# Fitting a minibinder to cytidine deaminase

The surface in question, on a cytidine deaminase from Actinomycetes, is a patch where strands, helices and loops come together. It offers a binder a mixed chemistry of aromatic rings, polar groups and charges of both signs.

The target sequence: MLEKIERRLVAAAEAVVRSPSTGDAHTVAAAAMDANGDIYSGVNVFHFTGGPCAELVVIGSAAAANAPPLITIVAVGDGDRGVIAPCGRCRQVMLDLHPDVFVIVPTGDGQLAAKPVRELLPFGYVARTGSTAPRVVYFHPRHYDTISSGLKTATVRFQDSVQTGPAVFVFDDGESIRRLDAVVEKVESRRLDHLTEEDAHHEAAARQRRPARRHQNPVPHAGRRGRGRRRYVPADSNIGPRPPTLGRATLQP

The starting design, a 64-residue helical minibinder: MSELAKKIDRLIDIVDARGGDPSSLDDLFVAVRRNPDNPEYAEILDEIAEDYADAGYLDYDEIS

Modelled complex:
């Protein structure tokens, strides 16, 4: 089921496809939301010489507006076709230019879901030069104050591809989004049962395990999972498990 | 939100209300909300929730 902010994006694309922009040359509309929550819309250009899909028009419009990274995109076809999945070219372009974008697609039985673009083009072509666009890193909205104040400087990610370099932190509560700009300075692959006390402190802001005196409450130490051990879980491969990652970042002024 | 993300958010509120630190649930919530169909996340949730239940911040009936 789509979040409220995602349904708003679908409605924006539906409004465009129903407008006077429809016709034989313009049969699909797209809308995308950037990391500020701003929405860009456009329609395809159908031409036998290979005109752009609606998604590509929207990506170009966002770039012309100097938008921060796109976080969600959707396309809607005319004639009550509803939401349609992107073509292969659009999947490759999105993977290259907005690798963290989610695409709203039909999943069957009349359902819609937002899927990461990486799931829509497995084993996609990787250009040697790569992308230099900032990555998008999502956080639970409750962490905005502790991250913006510098109390939280690290995060542990499960099956997530965190990279060093510029990043945009996004706090999405389903109705609105907020962002912070940052640089991810270090990424380490660690098993959860091997996290140090320092790693847990940076991840949990002020939480740490107390020294070897008896605890006032018999509770597990934060960031170390008390007595339990977690089985490492494979990310997205039929090759053996890989450990979660610990990322550390500095906010940009 | 998916049913799994809603469950995690509920458990965050319970752990927080009982004086626990829900940070591990917060991190899983982010992963599940943005990719809810990954089947491994339900297993990871079961492991994390059992740790909180062992520590007394959740009841075992609450994580079923």
């Amino acid at each position: 089921m789509l979040e409220k902010i995602e349904r708003r994006l679908v409605a924006a694309a539906e409004a465009v496809v129903r407008s006077p922009s429809t016709g034989d040359a313009h049969t699909v509309a797209a809308a995308a939301m950037d990391a500020n929550g701003d929405i860009y819309s456009g329609v395809n250009v159908f031409h036998f010489t290979g005109g752009p899909c609606a998604e590509l028009v929207v990506i170009g419009s966002a770039a012309a507006a100097n938008a921060p990274p796109l976080i969600t995109i959707v396309a809607v076809g005319d004639g009550d076709r509803g939401v349609i999945a992107p073509c292969g070219r659009c999947r490759q372009v999105m993977l290259d230019l907005h690798p963290d974008v989610f695409v709203i697609v039909p999943t069957g039985d009349g359902q819609l879901a937002a899927k990461p673009v990486r799931e829509l083009l497995p084993f996609g072509y990787v250009a040697r030069t790569g992308s230099t666009a900032p990555r998008v890193v999502y956080f639970h909205p409750r962490h905005y104050d502790t991250i913006s104040s510098g109390l939280k400087t690290a995060t542990v990610r499960f099956q997530d591809s965190v990279q060093t370099g510029p990043a945009v932190f996004v706090f999405d509560d389903g109705e609105s989004i907020r962002r912070l700009d940052a640089v991810v300075e270090k990424v380490e692959s660690r098993r959860l049962d091997h996290l140090t006390e320092e790693d847990a402190h940076h991840e949990a802001a002020a939480r740490q395990r107390r020294p070897a005196r008896r605890h006032q409450n018999p509770v597990p130490h934060a960031g170390r999972r008390g007595r339990g051990r977690r089985r490492y879980v494979p990310a997205d491969s039929n090759i053996g498990p890989r450990p979660p990652t610990l990322g550390r970042a500095t906010l940009q002024p | 939100m998916s049913e799994l993300a809603k469950k995690i958010d509920r458990l965050i509120d319970i752990v927080d209300a009982r004086g626990g630190d829900p940070s591990s649930l917060d991190d899983l919530f982010v992963a599940v909300r943005r990719n809810p169909d990954n089947p491994e996340y339900a297993e990871i949730l079961d492991e994390i929730a059992e740790d909180y239940a062992d520590a007394g911040y959740l009841d075992y009936d609450e994580i079923s």

Every structure and binding outcome here is computed, not measured in an experiment. At each step, a script makes one or two substitutions in the running best, and the variant takes over only if it is predicted to bind better. The starting design has no reliably predicted position on the target, so its residues have no contacts we can trust.

## Binder helices 2 and 3 and the loop between them

Step 1 is A55→F, which puts a large ring on helix 3 in place of an alanine with no known partner. Keep or toss, binding-wise?

Prediction: Either, as binding is about the same. F55 rests against the target's L195, T196, E197 and A200. Those contacts bring no evident benefit, so the starting design remains the running best.

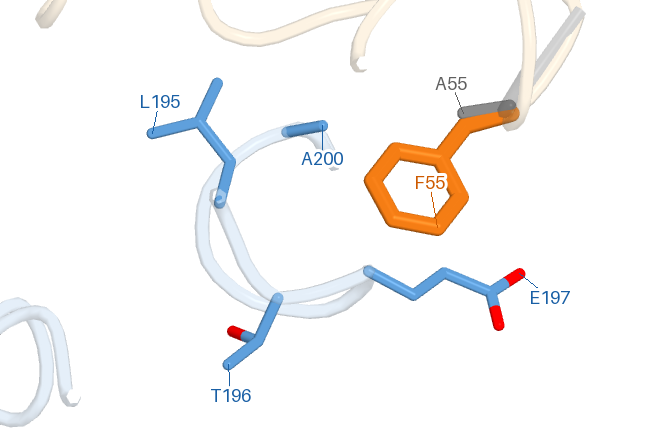
A55→F near target L195, T196, E197 and A200, with the old binder overlaid on the new pose, the old side chain in gray, the new one in orange and target residues in blue. Only one of the repeated predictions is pictured each time, with dashes for its possible hydrogen bonds; the text goes by what most predictions agree on, which may be fewer bonds.

Step 2, I44→V, trims one carbon from a helix 3 side chain whose contacts are undefined. Does it weaken binding?

Prediction: No, binding looks unaffected. The binder's placement stays uncertain, and I44 is retained.

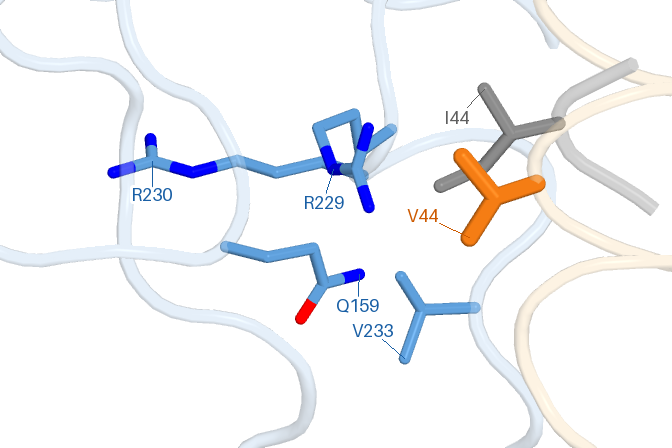
I44→V, shown with target Q159, R229, R230 and V233.

Step 3 moves to helix 2, where F29→K trades an aromatic ring, with no assigned partner, for a flexible, positively charged chain. Is this variant a stronger or weaker binder than the running best?

Prediction: Weaker. There is no dependable pose to explain why. Either losing the ring or adding the charge could be responsible, and F29 stays.

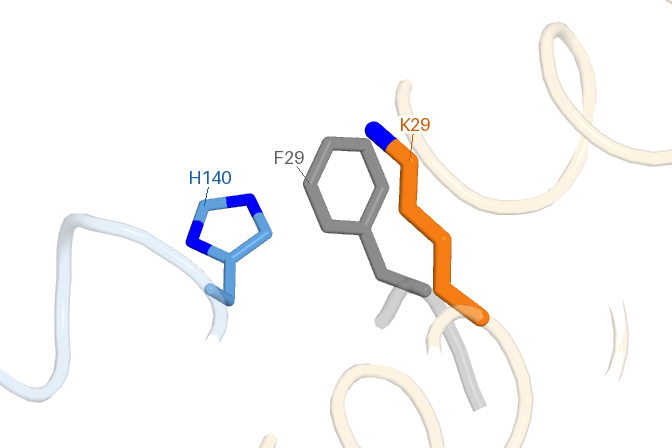
F29→K, shown with target H140.

Step 4 combines N35→R, in the loop after helix 2, with Y41→Q in helix 3. Neither original residue has established contacts. Does the pair leave binding unchanged?

Prediction: Yes, essentially unchanged. R35 forms a salt bridge, a pairing of opposite charges, with target D160, while Q41 only grazes target Q159. The two substitutions could each be neutral or could cancel out, and neither is carried forward.

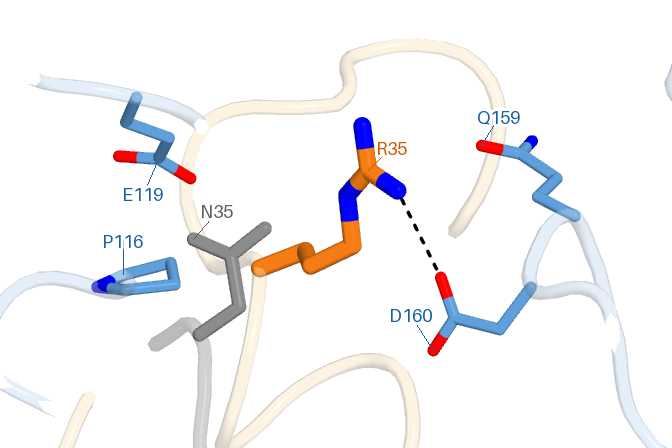
N35→R, shown with target P116, E119, Q159 and D160.

Step 5 is R33→V, replacing a long, positive side chain on helix 2 with a short, branched, nonpolar one. What the arginine touches is unknown. Does this strengthen the binder's hold on the target?

Prediction: No, binding gets weaker. The variant has no settled pose and is dropped. Valine removes a charge and also sits poorly in helices, and this step cannot separate the two effects.

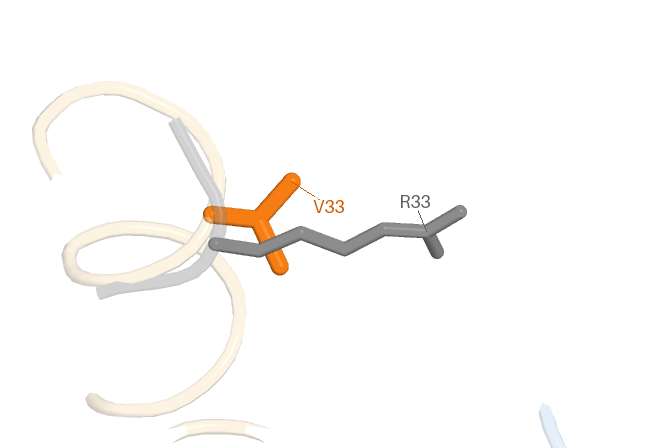
R33→V, with the old binder overlaid on the new pose and no target residue near enough to draw.

Step 6 swaps the same arginine for a bulky aromatic residue. Quick sanity check on R33→Y: gain, loss, or wash?

Prediction: Loss. Again there are no trustworthy contacts to read, and R33 stays. Since both a small and a large replacement fall short, size alone is probably not what the arginine supplies.

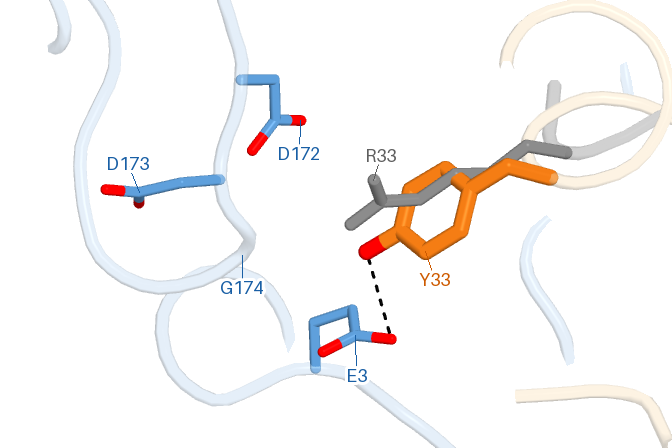
R33→Y, shown with target E3, D172, D173 and G174.

## Polar side chains along the binder's helices

Step 7, E47→F, turns an acidic residue on helix 3, with no known target partner, into a hydrophobic one. As far as binding goes, keep or toss?

Prediction: Either; binding hardly moves. The added ring does not settle the binder anywhere, and the running best keeps E47.

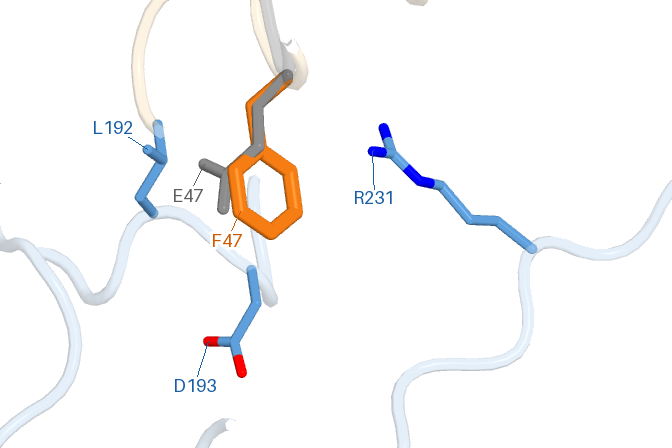
E47→F near target L192, D193 and R231, with the old binder overlaid on the new pose.

Step 8 returns to binder R33, its contacts still undefined, with R33→H. Histidine can form hydrogen bonds but is mostly uncharged at neutral pH. Does this weaken binding?

Prediction: Yes, it does. The pose remains unresolved and the variant is set aside. Valine, tyrosine and histidine all lack arginine's long-reaching positive charge, which suggests that this feature matters.

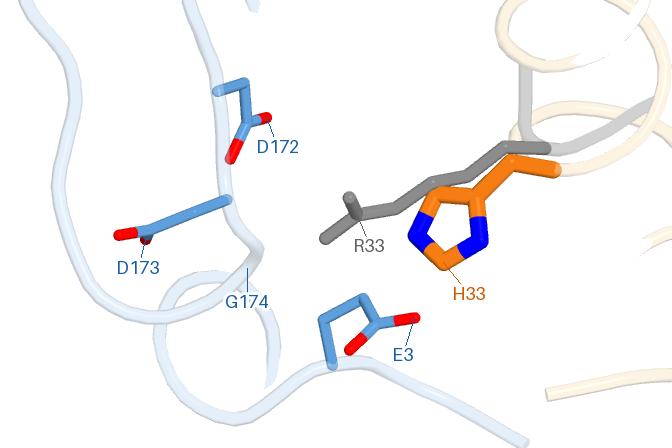
R33→H, shown with target E3, D172, D173 and G174.

Step 9, S24→A, removes a hydroxyl with no identified partner near the start of helix 2. Is the variant a stronger or weaker binder than the running best?

Prediction: Neither, about on par with it. Alanine generally favors helices, but the binder is still not placed with any certainty, so S24 remains.

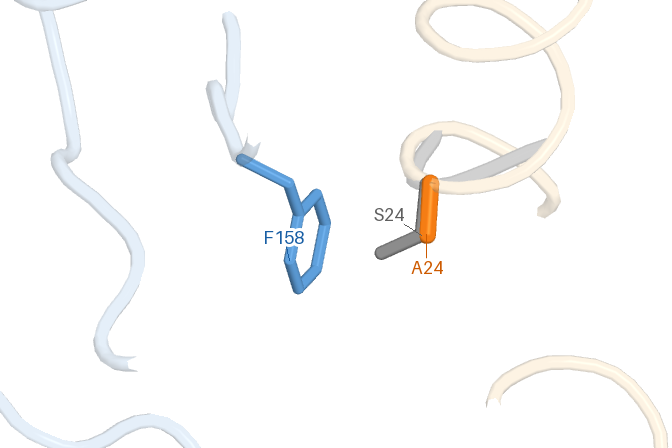
S24→A near target F158, with the old binder overlaid on the new pose.

Step 10 revisits helix 3 with E47→Q, which preserves the shape of this unassigned glutamate and removes its charge. Does that leave binding unchanged?

Prediction: Yes, much the same. No clear pose emerges, and E47 is retained. With phenylalanine and glutamine both tolerated, the charge here seems to matter little in the starting design.

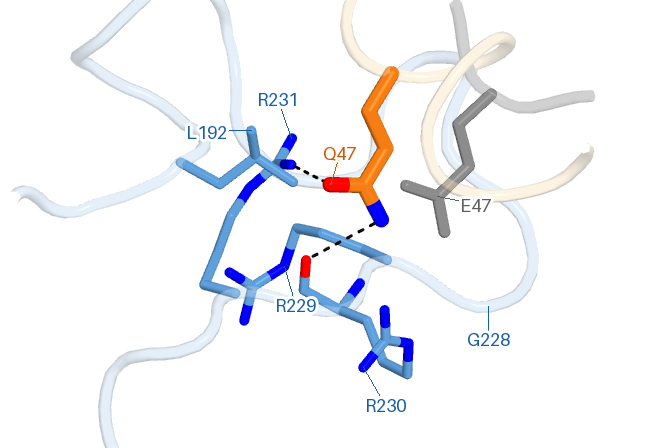
E47→Q, shown with target L192, G228, R229, R230 and R231.

Step 11, E43→Y, puts a ring one turn earlier on helix 3, replacing another glutamate without defined contacts. Does it strengthen the binder's grip?

Prediction: No, binding stays roughly where it was. As at position 47, exchanging an acid for an aromatic leaves the placement in doubt. The substitution is not kept.

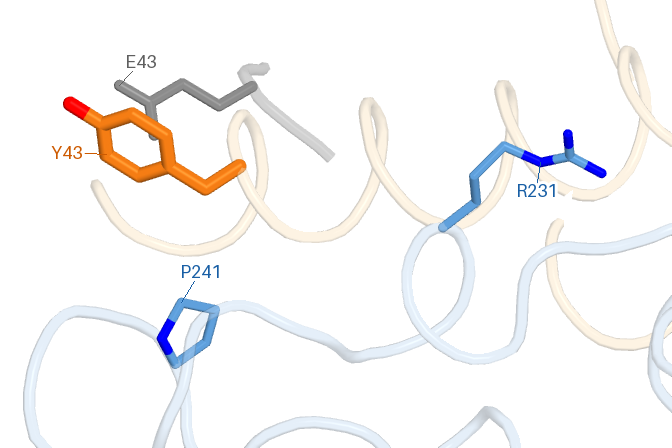
E43→Y, shown with target R231 and P241.

Step 12 pairs R33→Q, which removes a charge from helix 2, with D51→E, which lengthens an acid on helix 3. Neither old residue has a known partner. Gain, loss, or wash?

Prediction: Loss. No reliable structure accounts for it. The result fits the other replacements of R33, although D51→E is not tested alone and may contribute. The starting design is still the running best.

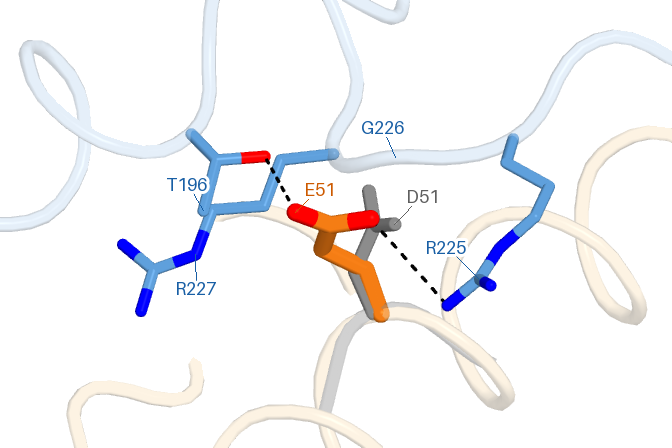
D51→E near target T196, R225, G226 and R227, with the old binder overlaid on the new pose.

## The second half of helix 2 and the binder's tail

Step 13 is R34→Y, exchanging a positive charge for an aromatic ring at the end of helix 2. This arginine has no established contacts either. Keep or toss?

Prediction: Keep; binding improves greatly. The binder now has a defined pose, with Y34 lying against target F102 and Y138 and making a backbone hydrogen bond to target R118.

F102 and Y138 are aromatic residues on strands, and tyrosine probably anchors the binder by offering them a broad, flat surface. Removing a positive charge near target R118 may help too. Placement matters, since the same exchange one residue earlier weakens predicted binding. This variant becomes the running best.

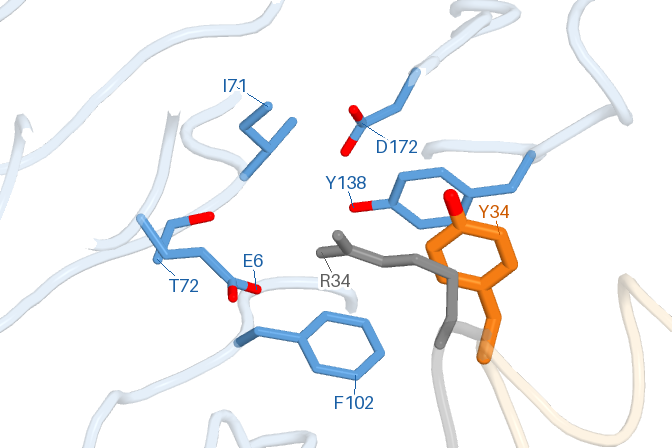
R34→Y, shown with target E6, I71, T72, F102, Y138 and D172.

Step 14, F29→W, enlarges a helix 2 ring that now rests on H140, in a target loop. Does it weaken binding?

Prediction: No, it strengthens it. W29 keeps the contact with H140 and also reaches target P141. The pose shifts, and binder L28 takes over from D27 in leaning on target F158.

The larger ring probably helps by covering more surface, and proline is a common partner for aromatic faces. Setting a leucine against F158 may add to the effect. W29 joins Y34 in the running best.

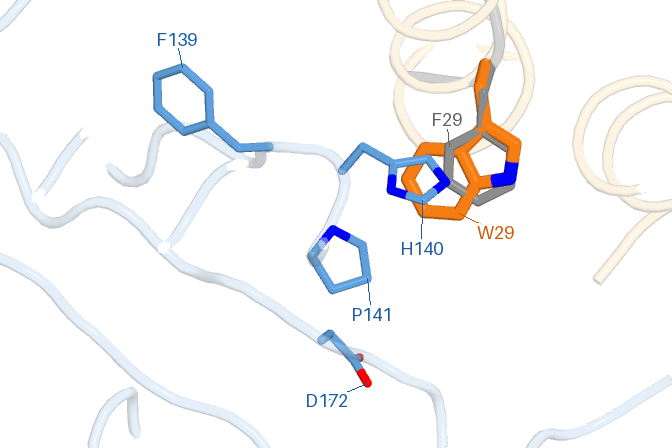
F29→W, shown with target F139, H140, P141 and D172.

Step 15 combines W29→T with Y57→D. W29 covers target H140 and P141, whereas Y57, in the binder's tail, makes no consistent target contact. Is this variant a stronger or weaker binder than the running best?

Prediction: Much weaker. The binder loses its defined position altogether. Removing the ring at 29 is a likely cause, in line with F29→K, but the new acid at 57 could also play a part. Both substitutions are discarded.

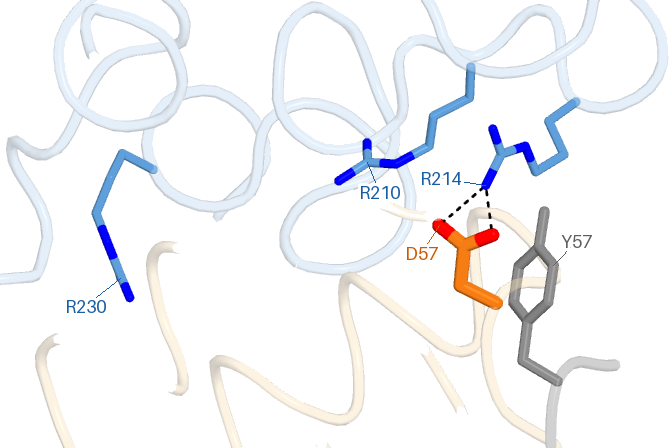
Y57→D, shown with target R210, R214 and R230.

## Binder helix 1 and the start of helix 2

Step 16 makes D9→N in helix 1 and D26→E in helix 2. D9 hydrogen-bonds to target H140. D26 forms a salt bridge with target R142, and both touches and hydrogen-bonds to target H143. Does the pair leave binding unchanged?

Prediction: No, binding goes up. N9 preserves the hydrogen bond, while E26 retains the aspartate's interactions and adds packing against H140 and R142. Elsewhere, binder M1, I12 and D21 gain contacts with target E3, H140 and N217, respectively. Binder L28 loses target F158, and binder R33 loses a salt bridge to target D172.

Glutamate's extra carbon may let it fit more snugly while still pairing its charge, but the credit cannot be divided between the substitutions. Both are carried forward.

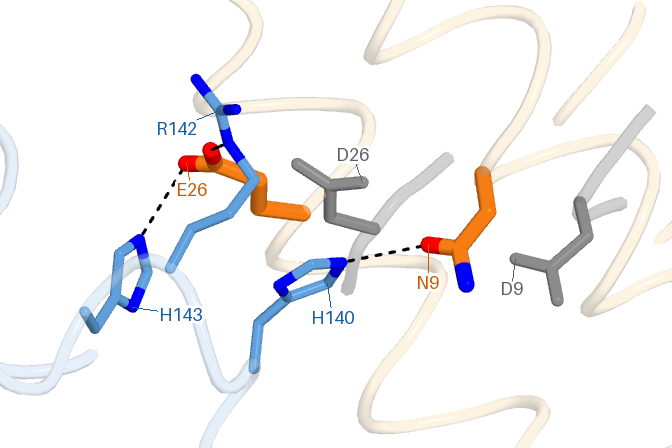
D26→E and D9→N, shown with target H140, R142 and H143.

Step 17, S23→D, adds a negative charge at the start of helix 2, where the serine only brushes target N217. Does it strengthen the binder's hold?

Prediction: Yes, it strengthens binding. D23 hydrogen-bonds to target H143 and lies against target K152, forming a salt bridge. The pose shifts, and binder D27 gains its own salt bridge to K152, along with packing and a hydrogen bond to target T155. It also stops sitting close to the like-charged target E203. Binder D21 and Y52 give up contacts with target N217 and P218, respectively.

The likely benefit is better charge matching, with two acids around one lysine and a repulsion relieved. Aspartate also tends to stabilize the first turn of a helix. The substitution is kept.

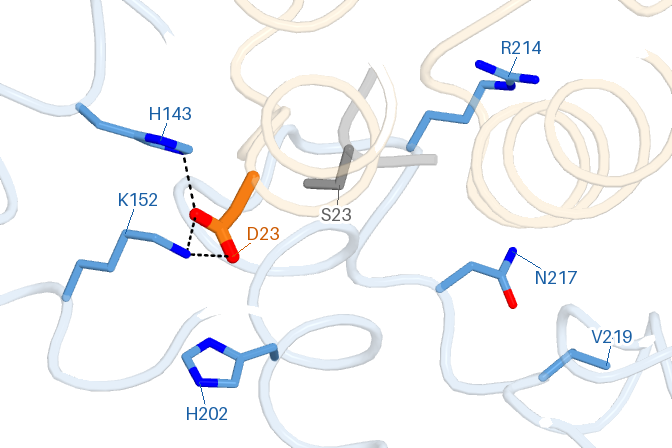
S23→D, shown with target H143, K152, H202, R214, N217 and V219.

## The whole interface

The best design overall carries D9→N, S23→D, D26→E, F29→W and R34→Y. It is predicted to bind far better than the start, with a confidently modelled interface.

Its sequence: MSELAKKINRLIDIVDARGGDPDSLEDLWVAVRYNPDNPEYAEILDEIAEDYADAGYLDYDEIS

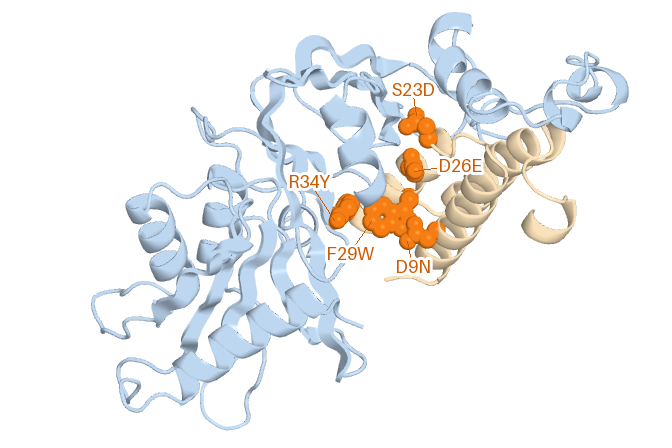
The final complex, with the target in pale blue, the binder in pale orange and side chains that differ from the start as orange spheres.

The predictions favor a binder that presents helix 2 to the target, with aromatic residues toward its end: tyrosine at 34 against target F102 and Y138, and tryptophan at 29 against target H140 and P141. Nonpolar neighbors fill out the modelled interface, with binder V30 on target Y138, F139 and H140, and binder L28, A31 and I44 around target F158.

Toward the start of that helix, the predictions favor acids. Binder D23 and D27 pair with target K152, while E26, joined by D16 from helix 1, pairs with target R142. Binder N9 supplies a hydrogen bond to target H140, though N9 and E26 are supported only as a pair, and D16 and D27 only by their contacts.

The predictions also favor keeping arginine at 33, which ends up in a salt bridge with target E6. They argue against replacing that arginine or giving up the ring at 29, and they show no benefit from the helix 3 substitutions tried on the starting design. On this target, predicted binding improves when helix 2 brings rings to the target's rings and acids to its basic side chains.